# Nanobody changes at a stress-response A/B barrel protein

The target is a stress-response A/B barrel domain-containing protein from the Terrabacteria group: MLRHVVMFGWKPEVPAEKVREIEDAFRALPARIPQVAAFEWGTDVSVQGFSRGFTHCFVVSFASEADRDGYQAHPDHQAFIALSRPNVAQLLTFDYFTTT

The starting nanobody is: QVQLQESGGGLVQPGGSLTLSCAASGYIDDVDFFGWFRQAPGKENEGVAAIDVFYGSTTYADSVKGRFTISRDNAKDTVYLRMNSLKPEDTAIYYCASVNLGGPGRGSGKYWGQGTQVTVSS

The two are predicted to dock like this:
Amino acid sequence: MLRHVVMFGWKPEVPAEKVREIEDAFRALPARIPQVAAFEWGTDVSVQGFSRGFTHCFVVSFASEADRDGYQAHPDHQAFIALSRPNVAQLLTFDYFTTT
Amino acid sequence: QVQLQESGGGLVQPGGSLTLSCAASGYIDDVDFFGWFRQAPGKENEGVAAIDVFYGSTTYADSVKGRFTISRDNAKDTVYLRMNSLKPEDTAIYYCASVNLGGPGRGSGKYWGQGTQVTVSS
Repeated sequence: MLRHVVMFGWKPEVPAEKVREIEDAFRALPARIPQVAAFEWGTDVSVQGFSRGFTHCFVVSFASEADRDGYQAHPDHQAFIALSRPNVAQLLTFDYFTTT
Repeated sequence: QVQLQESGGGLVQPGGSLTLSCAASGYIDDVDFFGWFRQAPGKENEGVAAIDVFYGSTTYADSVKGRFTISRDNAKDTVYLRMNSLKPEDTAIYYCASVNLGGPGRGSGKYWGQGTQVTVSS
């Protein structure tokens, strides 16, 4: 499996209802984009203070790099980017293959 | 594990209508979304419609908006795709899929049916 990790920290002025709109839009993508094999997400509950302003983490799983590339090119993904990007202060992505 | 079985495919003339059914069974309590997908010969798999199990909200591909309707019968664990004004380009194998979003105490996953053929030709 290929894990595509996406983390967001929002701009200070972004209201909670806009964040919920983005959450809802992201969680809807797996049912629309055939290349998505699995999807999970959550908000930061860490206690050590190393989250660096990130509040949200999404993990999108793919069977291959070709599937990830097809996901990134998908029109619904592009629409999600157009919704989300203006509200993001910090973005981290990290892609890895599972060892098992 | 979720088990999905599609039915209702067939041959139809342009402008005609079909309704596809997807019967869901097994471990369905954790399903967050159902989706319909299609794959035409030589084409990539395409998401056609999706429904949020909890909120009931729906989304559609631009190519089918106004013609196709996804719905769900809560009592029967059945998802439908009503297809109107069918065109030759709608010819494909149609697949039902279920999506479990990952979270506390919940594993993530996506499960597919075996597909049903829809053929639109004069």

The site runs from a target helix (D24 to R32) through a loop (I33 to V36) into a strand (A37 to W41). The binder's CDR1 and CDR2 meet the helix, its framework meets the helix end and loop, and CDR3 reaches the strand. Numbering is sequential along each chain, without an antibody scheme.

All structures and binding effects here come from computation rather than measurement. Each variant is compared with the template, the best design up to that point.

## F33Y

F33Y in CDR1 is predicted to weaken binding. Tyrosine keeps phenylalanine's contacts with target R27, A28 and A31, but binder D52 loses its salt bridge to R27. The added hydroxyl may disturb that pairing.

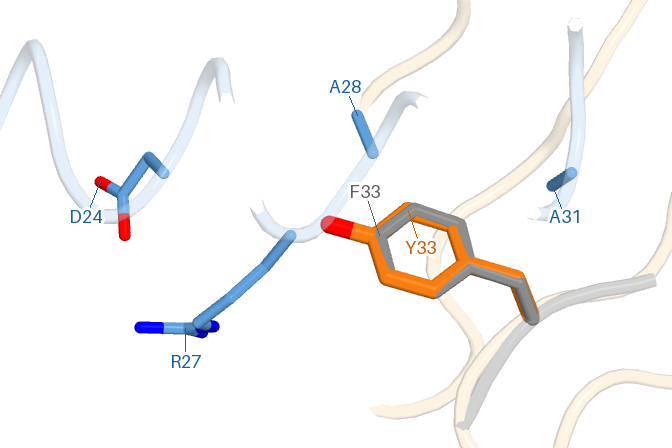
F33Y beside target D24, R27, A28 and A31, with the old side chain gray, the new one orange and target residues blue. These views use one predicted model apiece and draw its polar contacts as dashes; some don't hold up in repeat predictions, and the text doesn't count them.

## G102S

With G102S in CDR3, predicted affinity decreases. Glycine makes a backbone hydrogen bond with target F39, whereas serine holds no lasting contact. A new backbone bond between binder K110 and target A37 apparently fails to compensate.

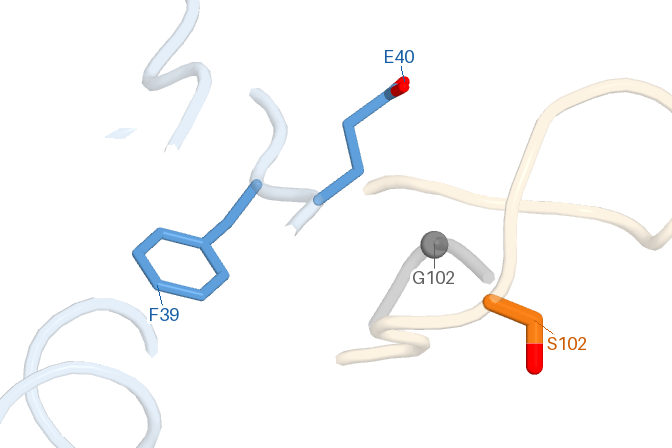
G102S near target F39 and E40.

## G102F

G102F greatly underperforms in silico. No reliable binding geometry emerges, so the new contacts are unknown. A bulky ring may be incompatible with the close backbone approach that glycine makes to target F39.

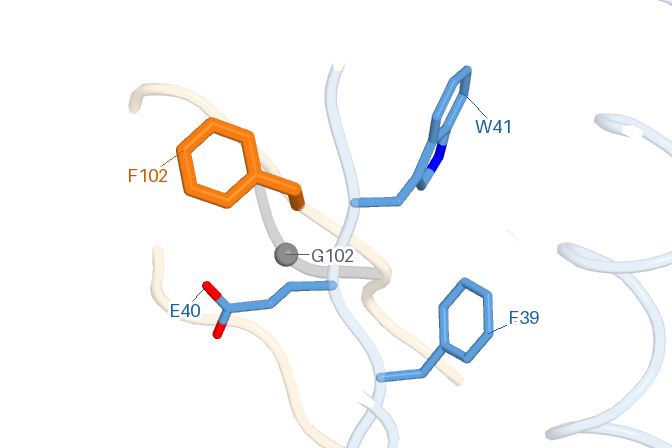
G102F with target F39, E40 and W41.

## G109R

Predicted binding is much weaker with G109R in CDR3. Glycine only grazes target A37 and A38, and the variant cannot be placed with confidence. Arginine may lack room, or the loop may need glycine's flexibility.

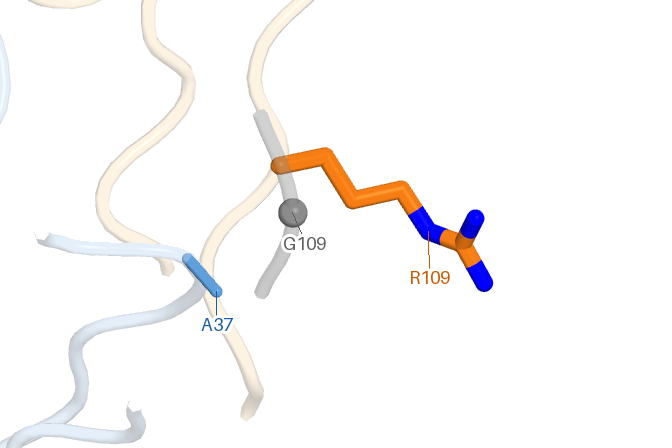
G109R next to target A37.

## L101G

L101G in CDR3 is predicted to destabilize the complex severely. Leucine rests against target R27 and F39, spanning helix and strand. Removing that side chain probably costs nonpolar contact and loosens the loop, though the variant's position is uncertain.

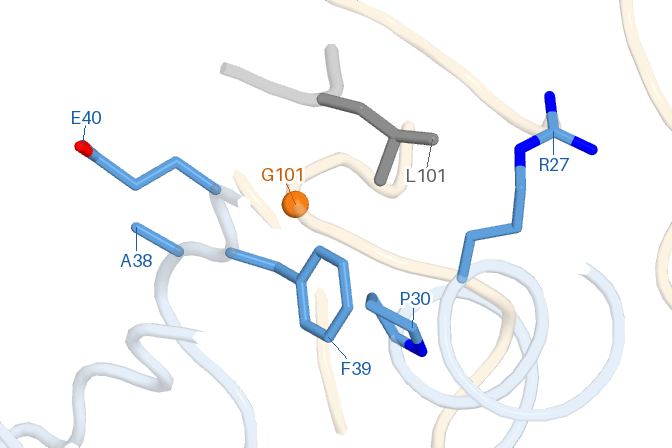
L101G overlaid on the template's pose, with target R27, P30, A38, F39 and E40.

## V99T

Predicted affinity decreases sharply with V99T in CDR3. Valine lies against target P30 and A31, and the variant yields no dependable pose. Threonine has nearly the same shape, suggesting that a hydroxyl is unwelcome on this nonpolar patch.

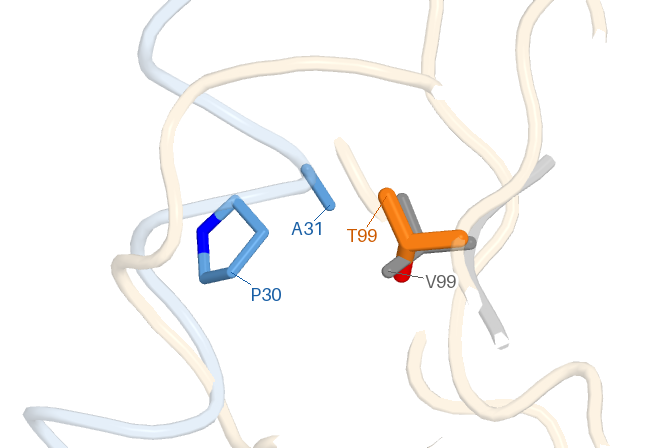
V99T superimposed on the template's pose, beside target P30 and A31.

## S108W

S108W in CDR3 is predicted to weaken binding greatly. Serine skims target A38, F39 and E40, while the tryptophan variant has no trustworthy placement. The large indole may crowd the strand.

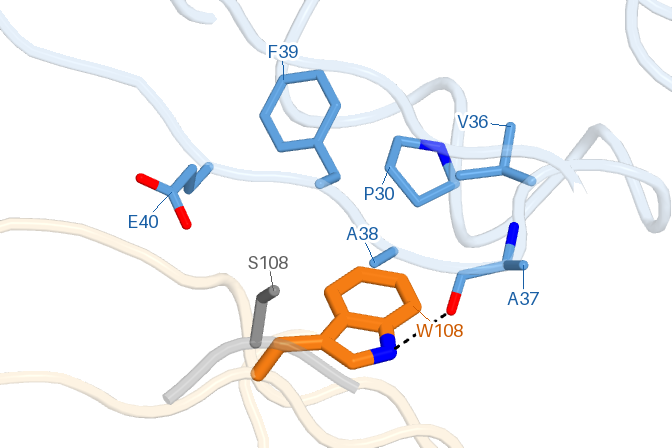
S108W among target P30, V36, A37, A38, F39 and E40.

## P104R

With P104R in CDR3, predicted binding is much stronger, and this variant becomes the template. Neither residue holds a steady target contact, so direct contacts do not explain the gain. Replacing proline may free the loop: in this template, binder G102 makes backbone hydrogen bonds with target W41 as well as F39.

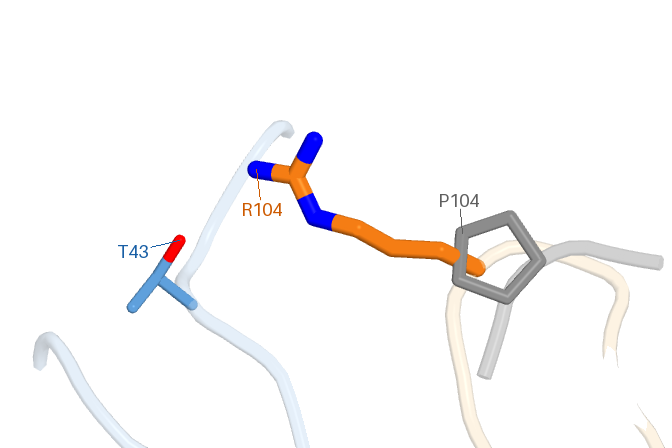
P104R and target T43.

## F33M and G102P

Together, F33M and G102P greatly underperform in silico, and the binding geometry is unresolved. Methionine replaces the ring against target R27, A28 and A31, while proline lacks the backbone NH that glycine can offer the target strand. Either change could be responsible.

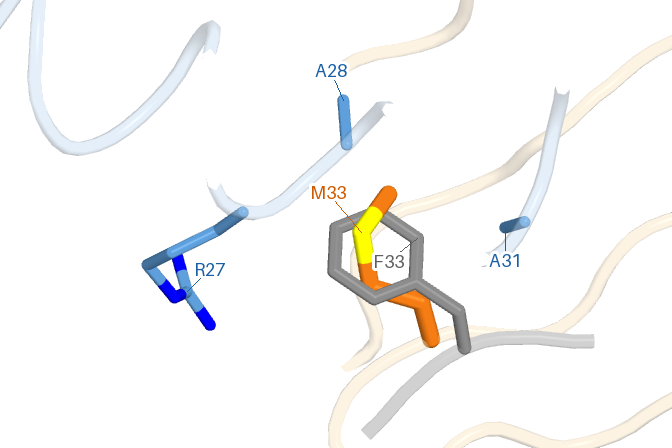
F33M with target R27, A28 and A31.

## Y55R and S108A

Y55R in CDR2, combined with S108A, is predicted to strengthen binding, and both changes enter the template. Tyrosine only brushes target R27, whereas arginine forms a salt bridge with target D24, although it also sits near the like charge of R27. Alanine at binder 108 keeps light contact with target A38 and F39. The salt bridge is a plausible source of the gain, but neither change is tested alone.

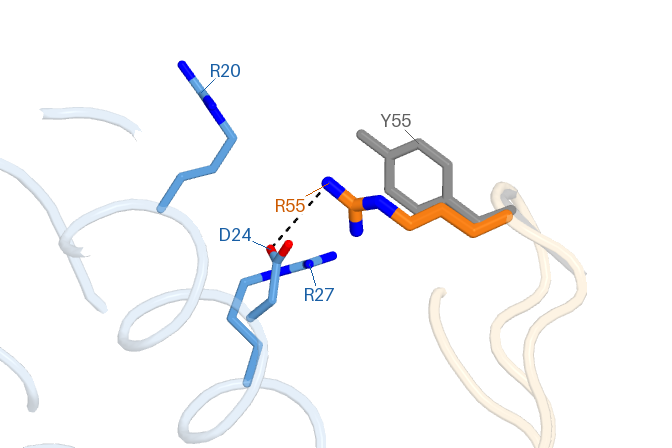
Y55R near target R20, D24 and R27.

## F33W and K110L

Predicted binding is far weaker with F33W plus K110L in CDR3, and no convincing pose results. Lysine hydrogen-bonds to the backbone of target P30, I33 and V36, which a leucine side chain cannot do. Tryptophan also adds bulk against the target helix, so the cause remains ambiguous.

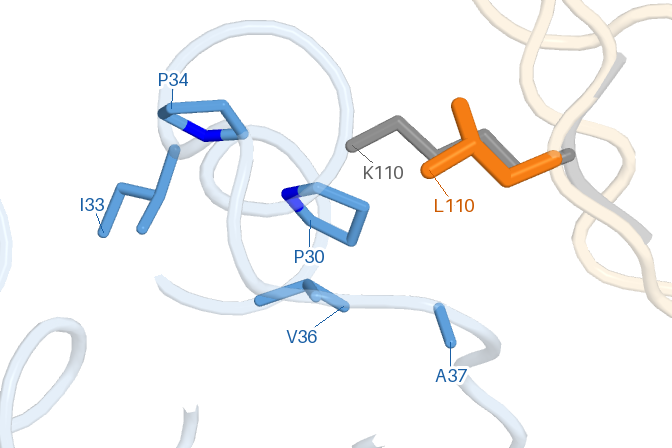
K110L laid onto the template's pose, with target P30, I33, P34, V36 and A37.

## L101Y and R104T

L101Y with R104T is predicted to destabilize the complex greatly. Tyrosine retains leucine's contacts with target R27 and F39 and adds a hydrogen bond to the R27 backbone. Threonine loses arginine's marginal contact with target T43. Binder G102 also loses its bonds to both F39 and W41, suggesting that one or both changes displace the loop.

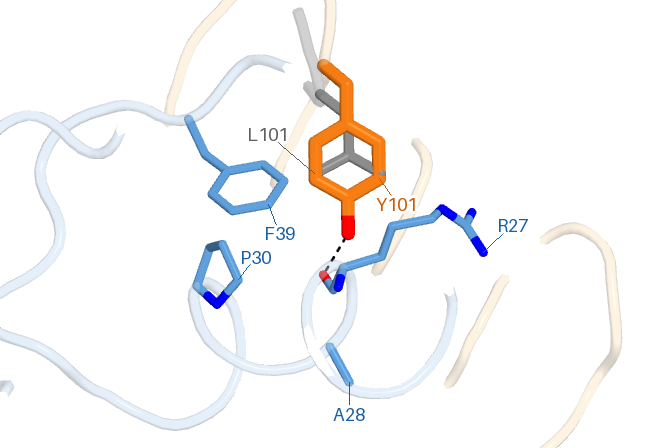
L101Y beside target R27, A28, P30 and F39.

## G102S on the current template

In this background, G102S makes predicted affinity decrease sharply. Serine again leaves the target strand, now giving up bonds to both F39 and W41, which may explain the heavier penalty. A salt bridge appears between binder D32 and target R27 without rescuing the variant.

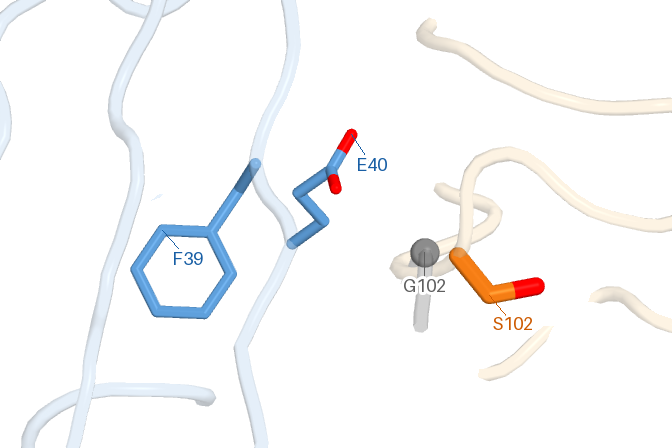
G102S with target F39 and E40.

## L101V

L101V outperforms the template in silico and is carried forward. Valine preserves the contacts with target R27 and F39, and binder D32 gains a salt bridge to R27. A compact, branched side chain may fill this space while letting neighboring residues settle more favorably.

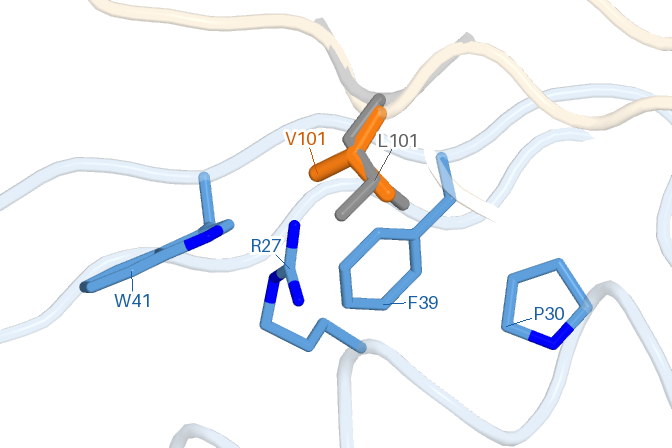
L101V among target R27, P30, F39 and W41.

## V101L and G102M

Pairing V101L with G102M is predicted to weaken binding greatly. Leucine still meets target R27 and F39, but methionine abandons glycine's bonds to F39 and W41, while binder K110 gains a backbone bond to target A37. Reverting to leucine presumably costs something, and the lost strand pairing probably adds to it.

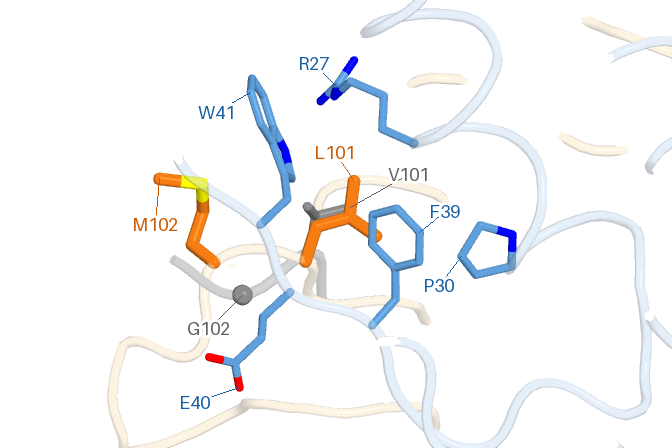
V101L and G102M with target R27, P30, F39, E40 and W41.

## F33E

With F33E, predicted binding is much weaker. Glutamate touches target A31 and hydrogen-bonds to the A28 backbone, but forms no salt bridge with R27. Binder V101 loses contact with R27, and binder G47 loses its bond to target R32, although the K110 bond to target A37 appears again. The phenyl ring seems to help seat the wider interface.

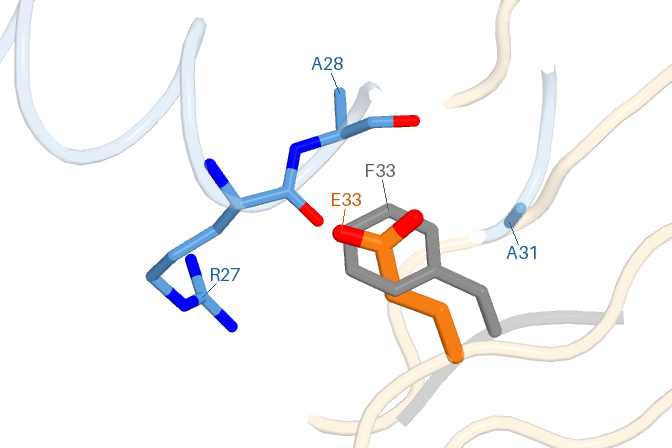
F33E against target R27, A28 and A31.

## G103L

Predicted affinity decreases with G103L in CDR3. Glycine lightly touches target E40 and W41, and leucine makes fuller contact with W41. The contacts do not account for the loss, which may reflect strain in the loop.

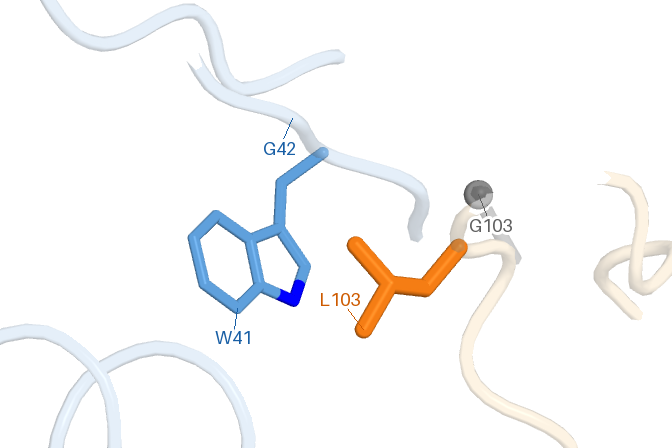
G103L next to target W41 and G42.

## V99T and G102R

The combination of V99T and G102R greatly underperforms in silico. Threonine keeps valine's contacts with target P30 and A31, but arginine only grazes F39 and E40, losing glycine's backbone bonds to F39 and W41. V99T alone is unfavorable in the starting design, so both changes may contribute.

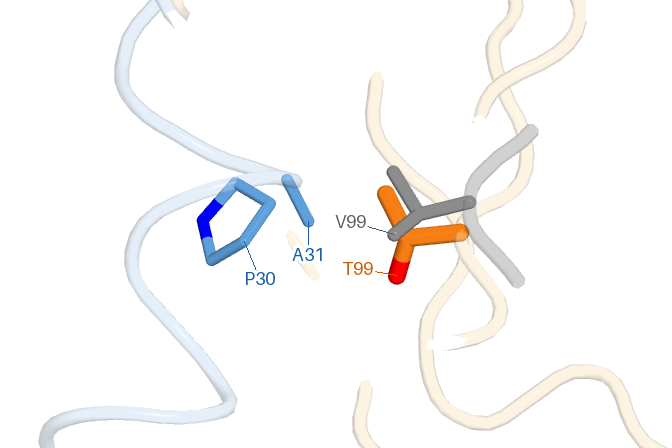
V99T beside target P30 and A31.

## The resulting design

The best design overall carries Y55R, L101V, P104R and S108A. Its predicted binding is much stronger than that of the start, and its interface is modelled with confidence.

Its sequence is: QVQLQESGGGLVQPGGSLTLSCAASGYIDDVDFFGWFRQAPGKENEGVAAIDVFRGSTTYADSVKGRFTISRDNAKDTVYLRMNSLKPEDTAIYYCASVNVGGRGRGAGKYWGQGTQVTVSS

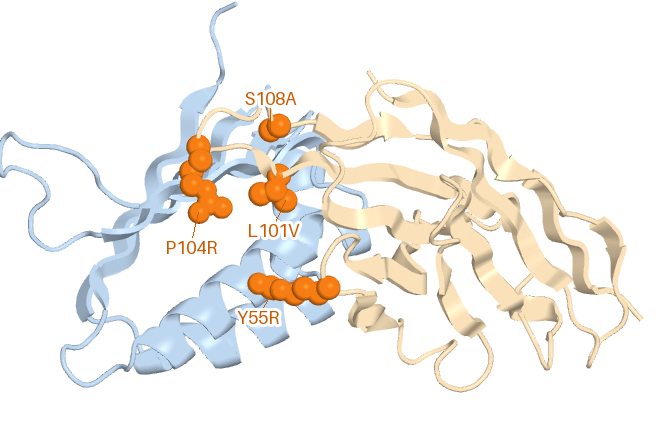
The final complex, with the target pale blue, the binder pale orange and side chains that differ from the start as orange spheres.

## What this target wants from a binder

Along the target helix, the predictions favor nonpolar binder side chains of modest size: F33 against R27, A28 and A31, V99 against P30 and A31, and V101 between R27 and F39. Charged partners border this patch, with binder D32 and D52 pairing with target R27, and binder R55 with target D24.

At the helix end and loop, binder K110 supplies hydrogen bonds to the target backbone. Binder F37, N45, G47, A50 and W112 cover target A31, R32 and P34, though none of these five is varied.

At the strand, the predictions favor glycine at binder 102, bonded to target F39 and W41, since every variant replacing it fares worse. They also favor glycine at 103 and 109, a small residue at 108, and arginine over proline at 104.

The changes to avoid are added bulk along the strand, polar groups at binder 33 or 99, and removal of the side chain at 101. A new contact alone is a poor guide, as several variants gain one while their predicted affinity falls.